Scientist: How does an antibody grip a strand-rich surface where acidic and basic side chains crowd around a few hydrophobic ones? The target is a polymer-forming cytoskeletal protein from a Pseudomonadota bacterium.

Target: MIDRPCVIGSDVTIRGTLGGDEDLEVQGRIEGSVAISRHLVVAPSGALEAELDVANITINGSVRGNTRASGLAIIGAGAQVLGDIEAPRVVIEDGARFKGRIEMDFDLPANVEG

Starting Fv: VH: EVQLVQSGPELKKPGASVKVSCKASGYTFTKYDLNWVRQAPGQGLEWMGWIEVGTDELTYADDFKGRFVFSLDTSVSTAYLQISSLKAEDTAVYYCERMPLHYNWGQGTLVTVSS VL: DIQVTQSPSSLSASVGDRVTITCITSTDDFSTINWYQQKPGKVPKLLISGENRLLPGVPSRFSGSGSGTDFTLTISSLQPEDVATYYCLQETFDSDTFGQGTKVEIK

Structure prediction before any mutation:
């Protein structure tokens, strides 16, 4: 079984809502919202101006908007991210630029911060 | 509980200097950055710049390059704003604010400059 | 050089009225828009981050919208406790720029 992601090519711009149950790789531009139940990869050429609701996300390009991941969010070394991230686990690699709030405690009382 | 507690009000004459402090508590100081924001009486909010606490890098808005100096002392979780050669137009409330830009502002420090 | 222009600079409305405040930015650079409320004599309070994300504890009558360079804060049914000055902020990696503010009063 070969499981390939859906790829949005570098010359494609999507304005609207993108949803689905597939892994998604974005090399182009999305403006609006993305709701997928699997892994979202924002390629280095990718530019998202969107609200994101995903299982896992790896950002190597640009994201402006708020991200909610039910699992892991990775902000890669070449990434630029402006907006808030809600995820139980967040990794920011050296060289990433991130400005926003990170929330890793969703529905639990605040016990430890920082 | 996250708190930013600023030093008390200052009354100064033109030409003097002032140093406003902003002491942080309730979080890991080096994991967040701090904005400085000015509000002259009856006027709007004006961004002055920020301190990247983890790297100790400073960014100043164009209008605040010169007489305005940000600094910090991580051993006591405190940020400072120093204003030299005070002018009457420096009369304002000066706020520190934790970045990312959510929830946590200092109570403000009124600096009054008058002859 | 980023400029952020709010309109109107002030408004007066009745309790229950729909209030709309606009924020126009000089550039569509990589940025986000936040909205703040400052009640008389109080420190500013963040209401909306990321153009449209309502912060916890903020009444649902507040909403934010917009894209590109044009953004709007809406109060669907003005209440007496909403008397305040409202600011938009354009946040970039290199700068934050406040609009000049919109003063909201009750008639």
């Amino acid at each position: 079984m070969i499981d390939r992601p859906c790829v949005i090519g570098s010359d494609v711009t999507i304005r609207g809502t993108l949803g689905g149950d597939e892994d998604l790789e974005v090399q182009g531009r999305i403006e609006g919202s993305v709701a997928i139940s699997r892994h979202l990869v924002v390629a280095p050429s990718g530019a998202l101006e969107a609200e994101l609701d995903v299982a896992n996300i790896t950002i190597n390009g640009s994201v402006r908007g708020n991200t909610r991941a039910s699992g892991l969010a990775i902000i890669g070394a070449g990434a630029q991210v402006l907006g808030d991230i809600e995820a139980p686990r967040v990794v920011i690699e050296d060289g990433a630029r991130f400005k926003g709030r990170i929330e890793m405690d969703f529905d639990l009382p605040a016990n430890v911060e920082g | 509980e996250v708190q930013l507690v600023q030093s008390g009000p200052e009354l100064k004459k033109p030409g003097a200097s002032v140093k406003v402090s902003c002491k942080a508590s309730g979080y890991t100081f080096t994991k967040y950055d701090l904005n400085w924001v000015r509000q002259a009486p009856g006027q709007g909010l004006e961004w002055m710049g920020w301190i990247e606490v983890g790297t100790d890098e400073l960014t100043y808005a164009d209008d605040f390059k010169g007489r305005f100096v940000f600094s910090l002392d991580t051993s006591v979780s405190t940020a400072y704003l120093q204003i030299s050669s005070l002018k009457a137009e420096d009369t304002a409330v000066y706020y520190c604010e934790r970045m990312p830009l959510h929830y946590n502002w200092g109570q403000g420090t009124l600096v009054t400059v008058s002859s | 050089d980023i400029q952020v222009t709010q309109s109107p600079s002030s408004l007066s409305a009745s309790v229950g009225d729909r209030v709309t405040i606009t924020c126009i930015t000089s550039t569509d650079d990589f940025s986000t828009i936040n909205w703040y409320q400052q009640k008389p004599g109080k420190v500013p309070k963040l209401l909306i981050s990321g153009e449209n994300r309502l912060l916890p504890g903020v009444p649902s009558r507040f909403s934010g919208s917009g894209s590109g360079t044009d953004f709007t804060l809406t109060i669907s049914s003005l209440q007496p406790e909403d008397v305040a000055t409202y600011y938009c902020l354009q946040e970039t990696f290199d700068s934050d720029t406040f609009g000049q503010g919109t003063k909201v009063e009750i008639k």

Colleague: It has to reconcile packing with charge. All structures and binding effects here are computed and may be mistaken. H: and L: mark the binder's heavy and light chains, each numbered sequentially; unprefixed residues are the target's.

Scientist: H:P100 grazes G100, and L:T32 rests against L82. Should I prioritize H:P100S + L:T32W?

Colleague: Yes, predicted binding rises greatly, and this becomes the parent sequence. The pose shifts: tryptophan covers R64, G65, N66, L82 and G83, serine makes a backbone hydrogen bond with R101, and H:E97 pairs with R101. The target's glycines probably leave room for a broad ring, though neither mutation is isolated.

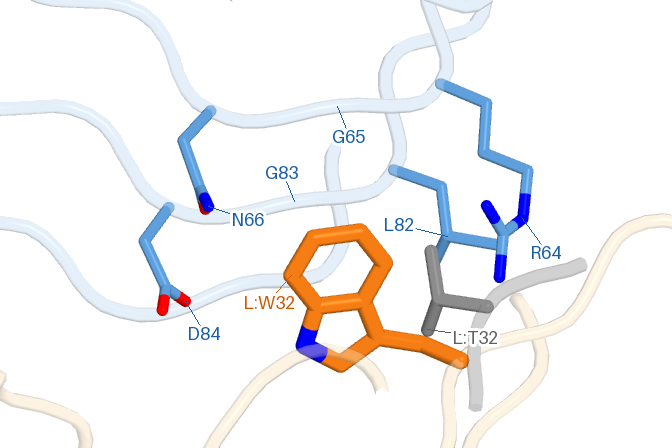
L:T32W near R64, G65, N66 and G83, with the old side chain gray, the new orange and target residues blue. Throughout, dashed lines are the polar contacts of just the one model drawn; the text counts only contacts that most of the models share.

Scientist: L:F93 contacts Q80, V81 and R97 through K99, while L:D94 salt-bridges R97. Would dropping L:F93Y + L:D94Q mean missing a better binder?

Colleague: No, drop it; predicted binding declines. Tyrosine keeps only R97, adding a hydrogen bond, and glutamine has no stable partner. Lost packing and charge pairing could both contribute.

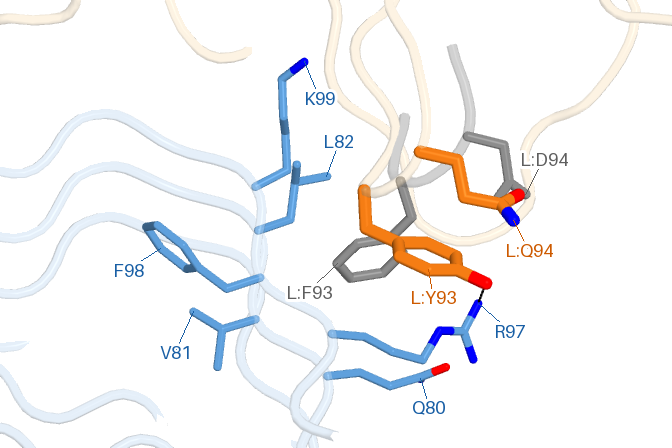
L:F93Y + L:D94Q near Q80, R97 and F98.

Scientist: L:S31 makes a backbone hydrogen bond with R64, and L:D96 salt-bridges K99. Does binding survive L:S31H + L:D96N intact?

Colleague: Yes, it is predicted to be about the same, and the parent sequence stays. Histidine keeps the backbone bond. Hydrogen bonds to K99 from asparagine and L:S95 may offset the lost charge.

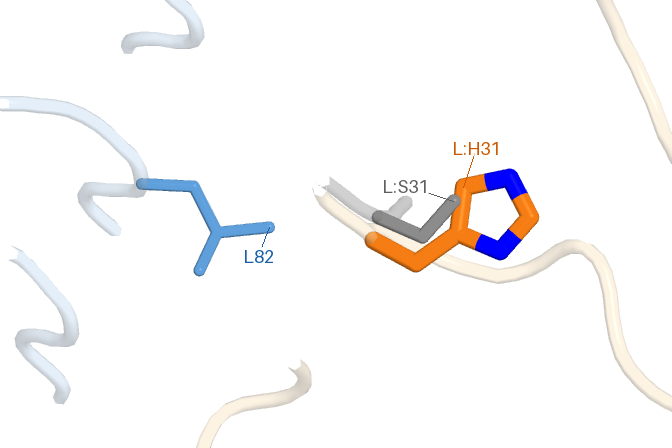
L:S31H near L82.

Scientist: H:Y32 brushes I102 through M104, L:S31 bonds with R64, and L:F93 lies against the patch around F98. Suppose H:Y32D + L:S31N + L:F93W were introduced?

Colleague: Predicted binding would weaken sharply. Aspartate has no lasting contact, while both light-chain positions keep their partners. The contacts don't explain so large a loss.

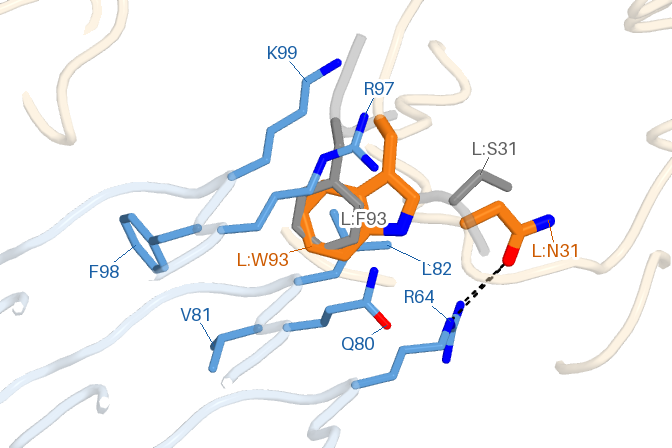
L:F93W + L:S31N near R64, Q80 and F98.

Scientist: Beside L:S31 and its R64 bond, L:W32 covers the glycine patch. Does L:S31W + L:W32H deserve priority?

Colleague: No, computed binding falls steeply. The backbone bond persists, but histidine reaches only G83. A tryptophan next door apparently cannot replace that coverage.

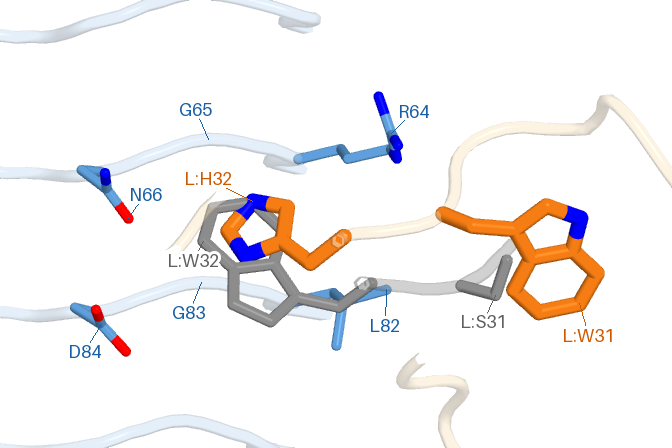
L:S31W + L:W32H near R64, N66 and G83.

Scientist: H:M99 skims K99 through I102, and L:E51 salt-bridges R64. I'm tempted to drop H:M99Q + L:E51Y. Would I miss a better binder?

Colleague: No, modelled binding declines. Glutamine packs against G100 and R101 and bonds to the G100 backbone, but tyrosine only grazes R64. Losing the salt bridge may outweigh those gains.

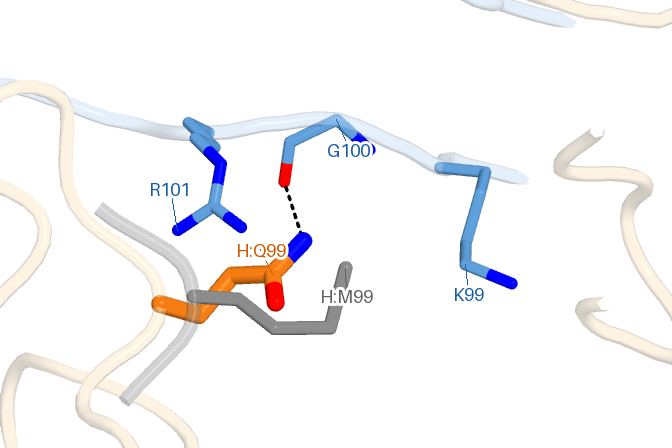
H:M99Q near K99, G100 and R101.

Scientist: L:D94 pairs with R97. Does binding survive L:D94P?

Colleague: It is predicted to weaken. Proline loses the salt bridge and merely brushes K99. This single mutation suggests the acid matters, although proline may also constrain the loop.

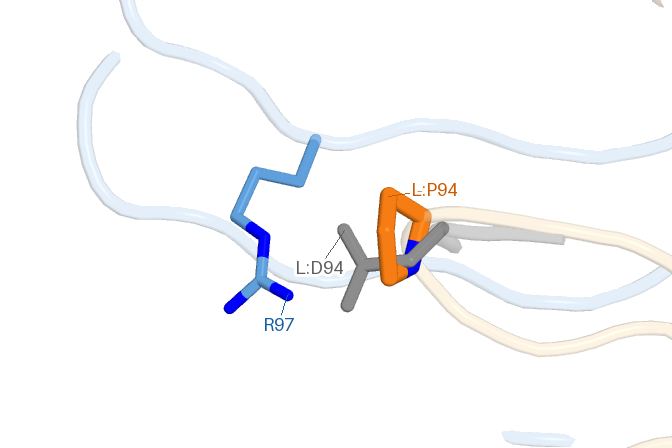
L:D94P near R97.

Scientist: H:L101 contacts D84, E86 and E103, L:S31 bonds with R64, and L:E91 leans on K99. What would H:L101H + L:S31N + L:E91T do?

Colleague: Expected binding would weaken greatly. No reliable pose emerges, so contacts cannot assign the blame.

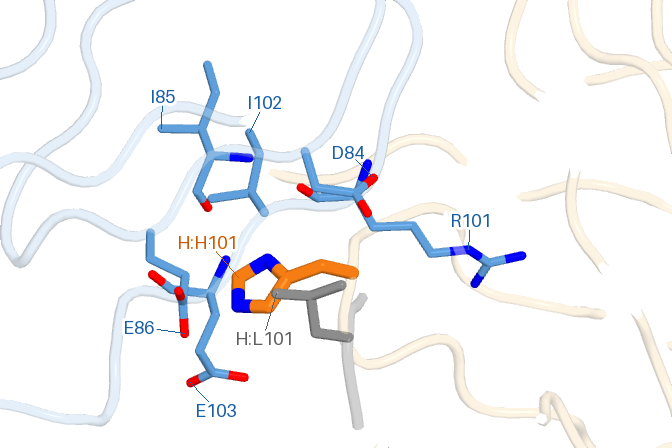
H:L101H laid onto the earlier pose, near D84, E86 and E103.

Scientist: H:T55, in the second heavy-chain binding loop, has no stable target contact. Should I prioritize H:T55R?

Colleague: Yes, predicted binding rises, and the mutation joins the parent sequence. Arginine hydrogen-bonds to the A96 backbone, probably crossing a gap that threonine cannot.

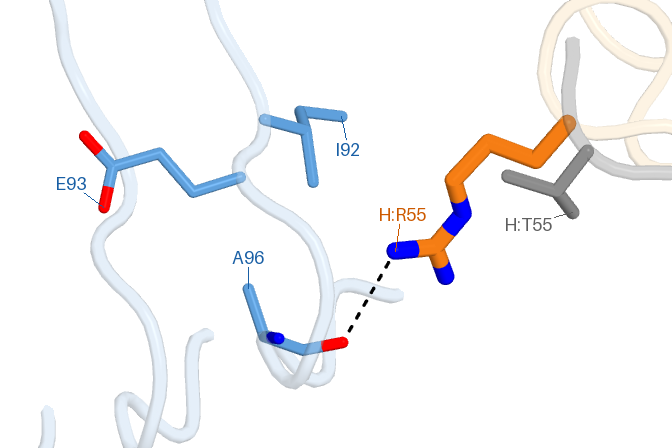
H:T55R near I92, E93 and A96.

Scientist: H:N35 grazes R101, framework residue L:S49 hydrogen-bonds to D84, and L:E91 contacts K99. Would skipping H:N35T + L:S49R + L:E91H cost me a better binder?

Colleague: No, predicted binding declines sharply. Threonine loses contact, histidine meets L82 and K99, and arginine salt-bridges D84. However, L:R53 loses its bridges to D84 and E86, so the added arginine may displace an existing network.

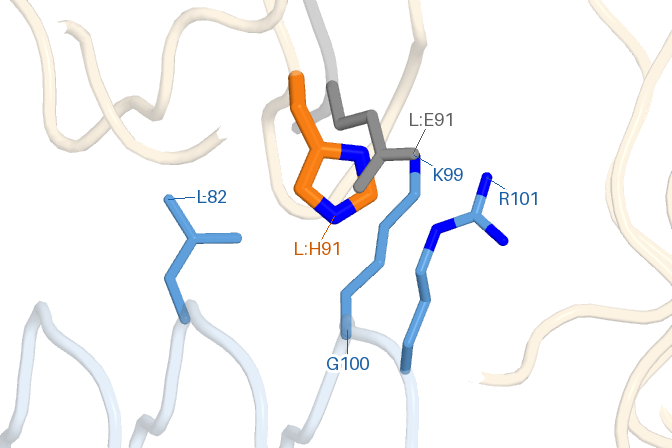
L:E91H near L82 and K99.

Scientist: H:Y32 now packs against I102 and bonds to D105 and the M104 backbone. H:S100 bonds with R101, and L:S95 brushes K99. Does binding survive H:Y32V + H:S100E + L:S95T intact?

Colleague: No, it weakens greatly in the prediction. Valine and threonine make no lasting contacts, and glutamate bonds backbone to backbone with I102. The pose shifts and H:E97 loses R101. That and the missing tyrosine contacts are plausible causes.

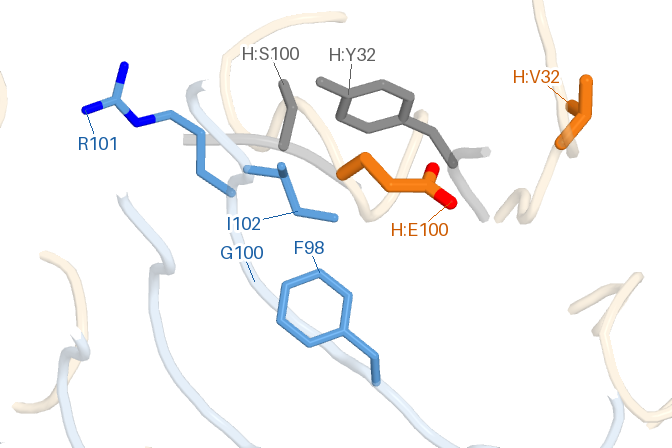
H:S100E + H:Y32V near R101 and I102, with the old binder laid onto the new pose.

Scientist: H:L101 lies against D84, E86, R101 and E103, and L:F93 against the F98 patch. Suppose the step were H:L101K + L:F93Q?

Colleague: Modelled binding would drop steeply, with no dependable pose. Making two packing residues polar may be too costly, but there are no contacts to confirm that.

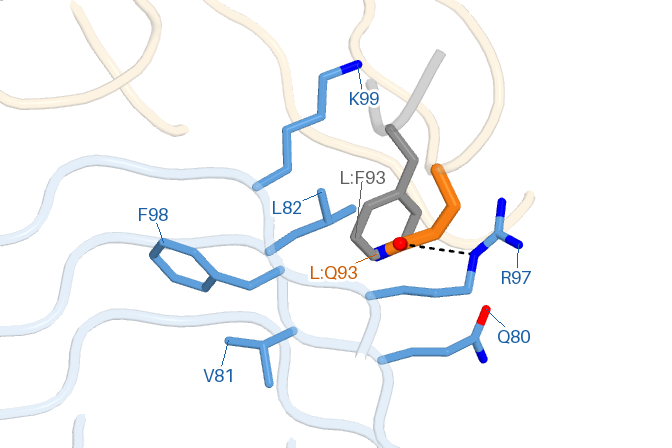
L:F93Q near Q80, R97 and F98.

Scientist: H:E52 and H:Y103 currently lack stable target partners, while L:F93 occupies that same patch. Should I prioritize H:E52Q + H:Y103S + L:F93L?

Colleague: Yes, computed binding rises, and all three enter the parent sequence. Neither heavy-chain replacement gains a partner. Leucine keeps Q80, R97 and F98, and H:M99 settles against R101. An aromatic ring seems dispensable here, but the contacts don't clearly explain the gain.

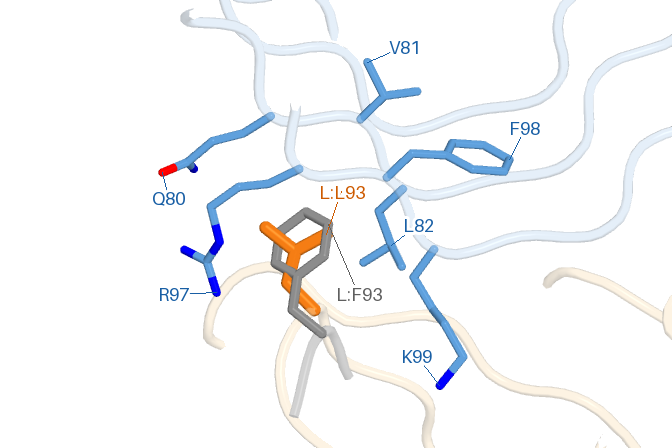
L:F93L near Q80, R97 and F98.

Scientist: L:F30 contacts S62 through R64, Q80 and L82, and L:S49 bonds to D84. Would dropping L:F30D + L:S49T mean missing a better binder?

Colleague: Yes, keep it; it is predicted to bind better and becomes the parent sequence. Aspartate only grazes L82, while threonine retains the D84 bond. Elsewhere, H:Y32 meets E103 and L:R53 hydrogen-bonds to N66, though H:E57 approaches the like-charged D94. The new contacts may compensate for lost packing, but the cause is unclear.

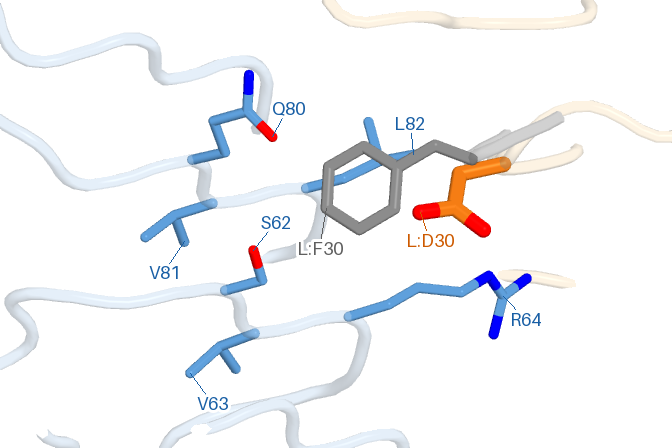
L:F30D near S62, R64, Q80 and L82.

Scientist: H:N35 and H:R98 both skim R101. H:L101 keeps its packing and has a backbone hydrogen bond with E103. Does binding survive H:N35T + H:R98M + H:L101S?

Colleague: It weakens in the prediction. Threonine loses contact, methionine still skims R101, and serine engages only E103. Losing leucine's wider coverage is a likely contributor, though it isn't isolated.

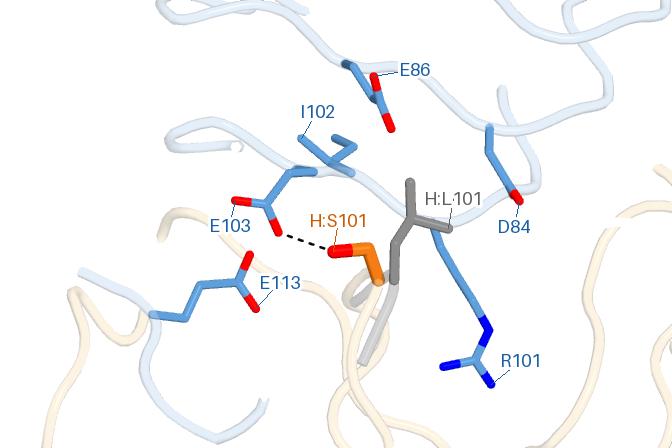
H:L101S near D84, E86, R101 and E103.

Scientist: H:R55 now rests against I92. What would happen with H:R55T?

Colleague: Predicted binding would weaken. Threonine has no stable partner, and H:W50 loses its packing against F98. This reversal supports the idea that arginine's reach helps.

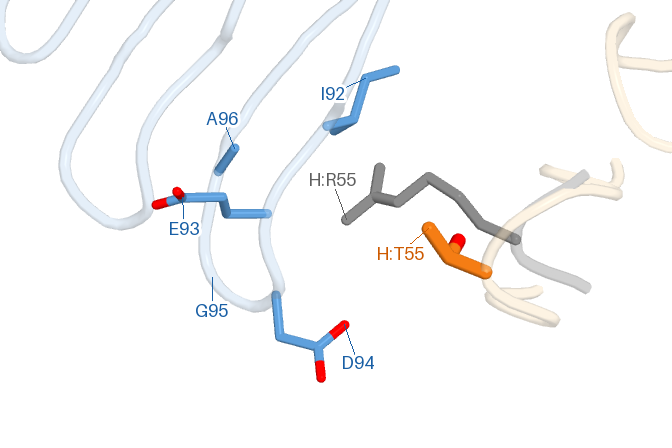
H:R55T near I92 and A96.

Scientist: Which design comes out best overall?

Colleague: The parent sequence carrying H:E52Q + H:T55R + H:P100S + H:Y103S + L:F30D + L:T32W + L:S49T + L:F93L. It is predicted to bind far better than the start, with a confidently modelled interface.

Final Fv: VH: EVQLVQSGPELKKPGASVKVSCKASGYTFTKYDLNWVRQAPGQGLEWMGWIQVGRDELTYADDFKGRFVFSLDTSVSTAYLQISSLKAEDTAVYYCERMSLHSNWGQGTLVTVSS VL: DIQVTQSPSSLSASVGDRVTITCITSTDDDSWINWYQQKPGKVPKLLITGENRLLPGVPSRFSGSGSGTDFTLTISSLQPEDVATYYCLQETLDSDTFGQGTKVEIK

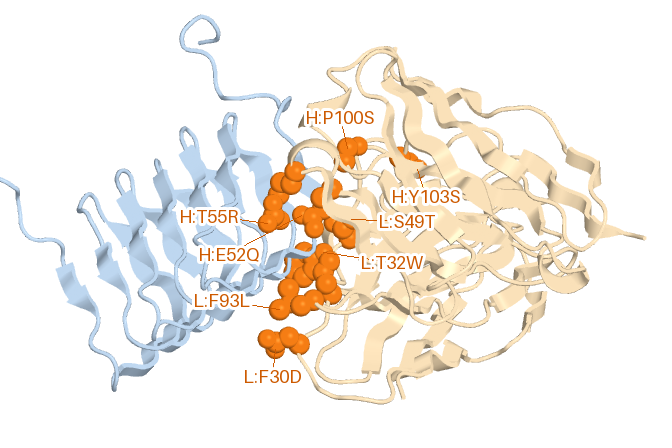
The whole final complex, with the target pale blue, the binder pale orange and side chains that differ from the start as orange spheres.

Scientist: So what does this target want from a binder?

Colleague: The predictions favor packing surrounded by matched charges. For packing, that means broad L:W32 over the glycine patch, hydrophobic L:L93 beside F98, leucine at H:L101 across D84, E86, R101 and E103, and a hydrogen-bonding aromatic at H:Y32.

Acids meet the target's bases: L:E51 with R64, L:D94 with R97, H:E97 with R101, and L:D96 with K99, where asparagine seems tolerated. L:R53 pairs with E86, small hydroxyl residues suit L:T49 and H:S100, and long H:R55 reaches toward I92.

The predictions disfavor shrinking L:W32 or H:Y32, making H:L101 polar, removing the acids facing R64 and R97, or crowding another arginine beside D84. Only H:R55 and L:D94 are supported by single mutations; the rest is inferred from combined mutations and modelled contacts.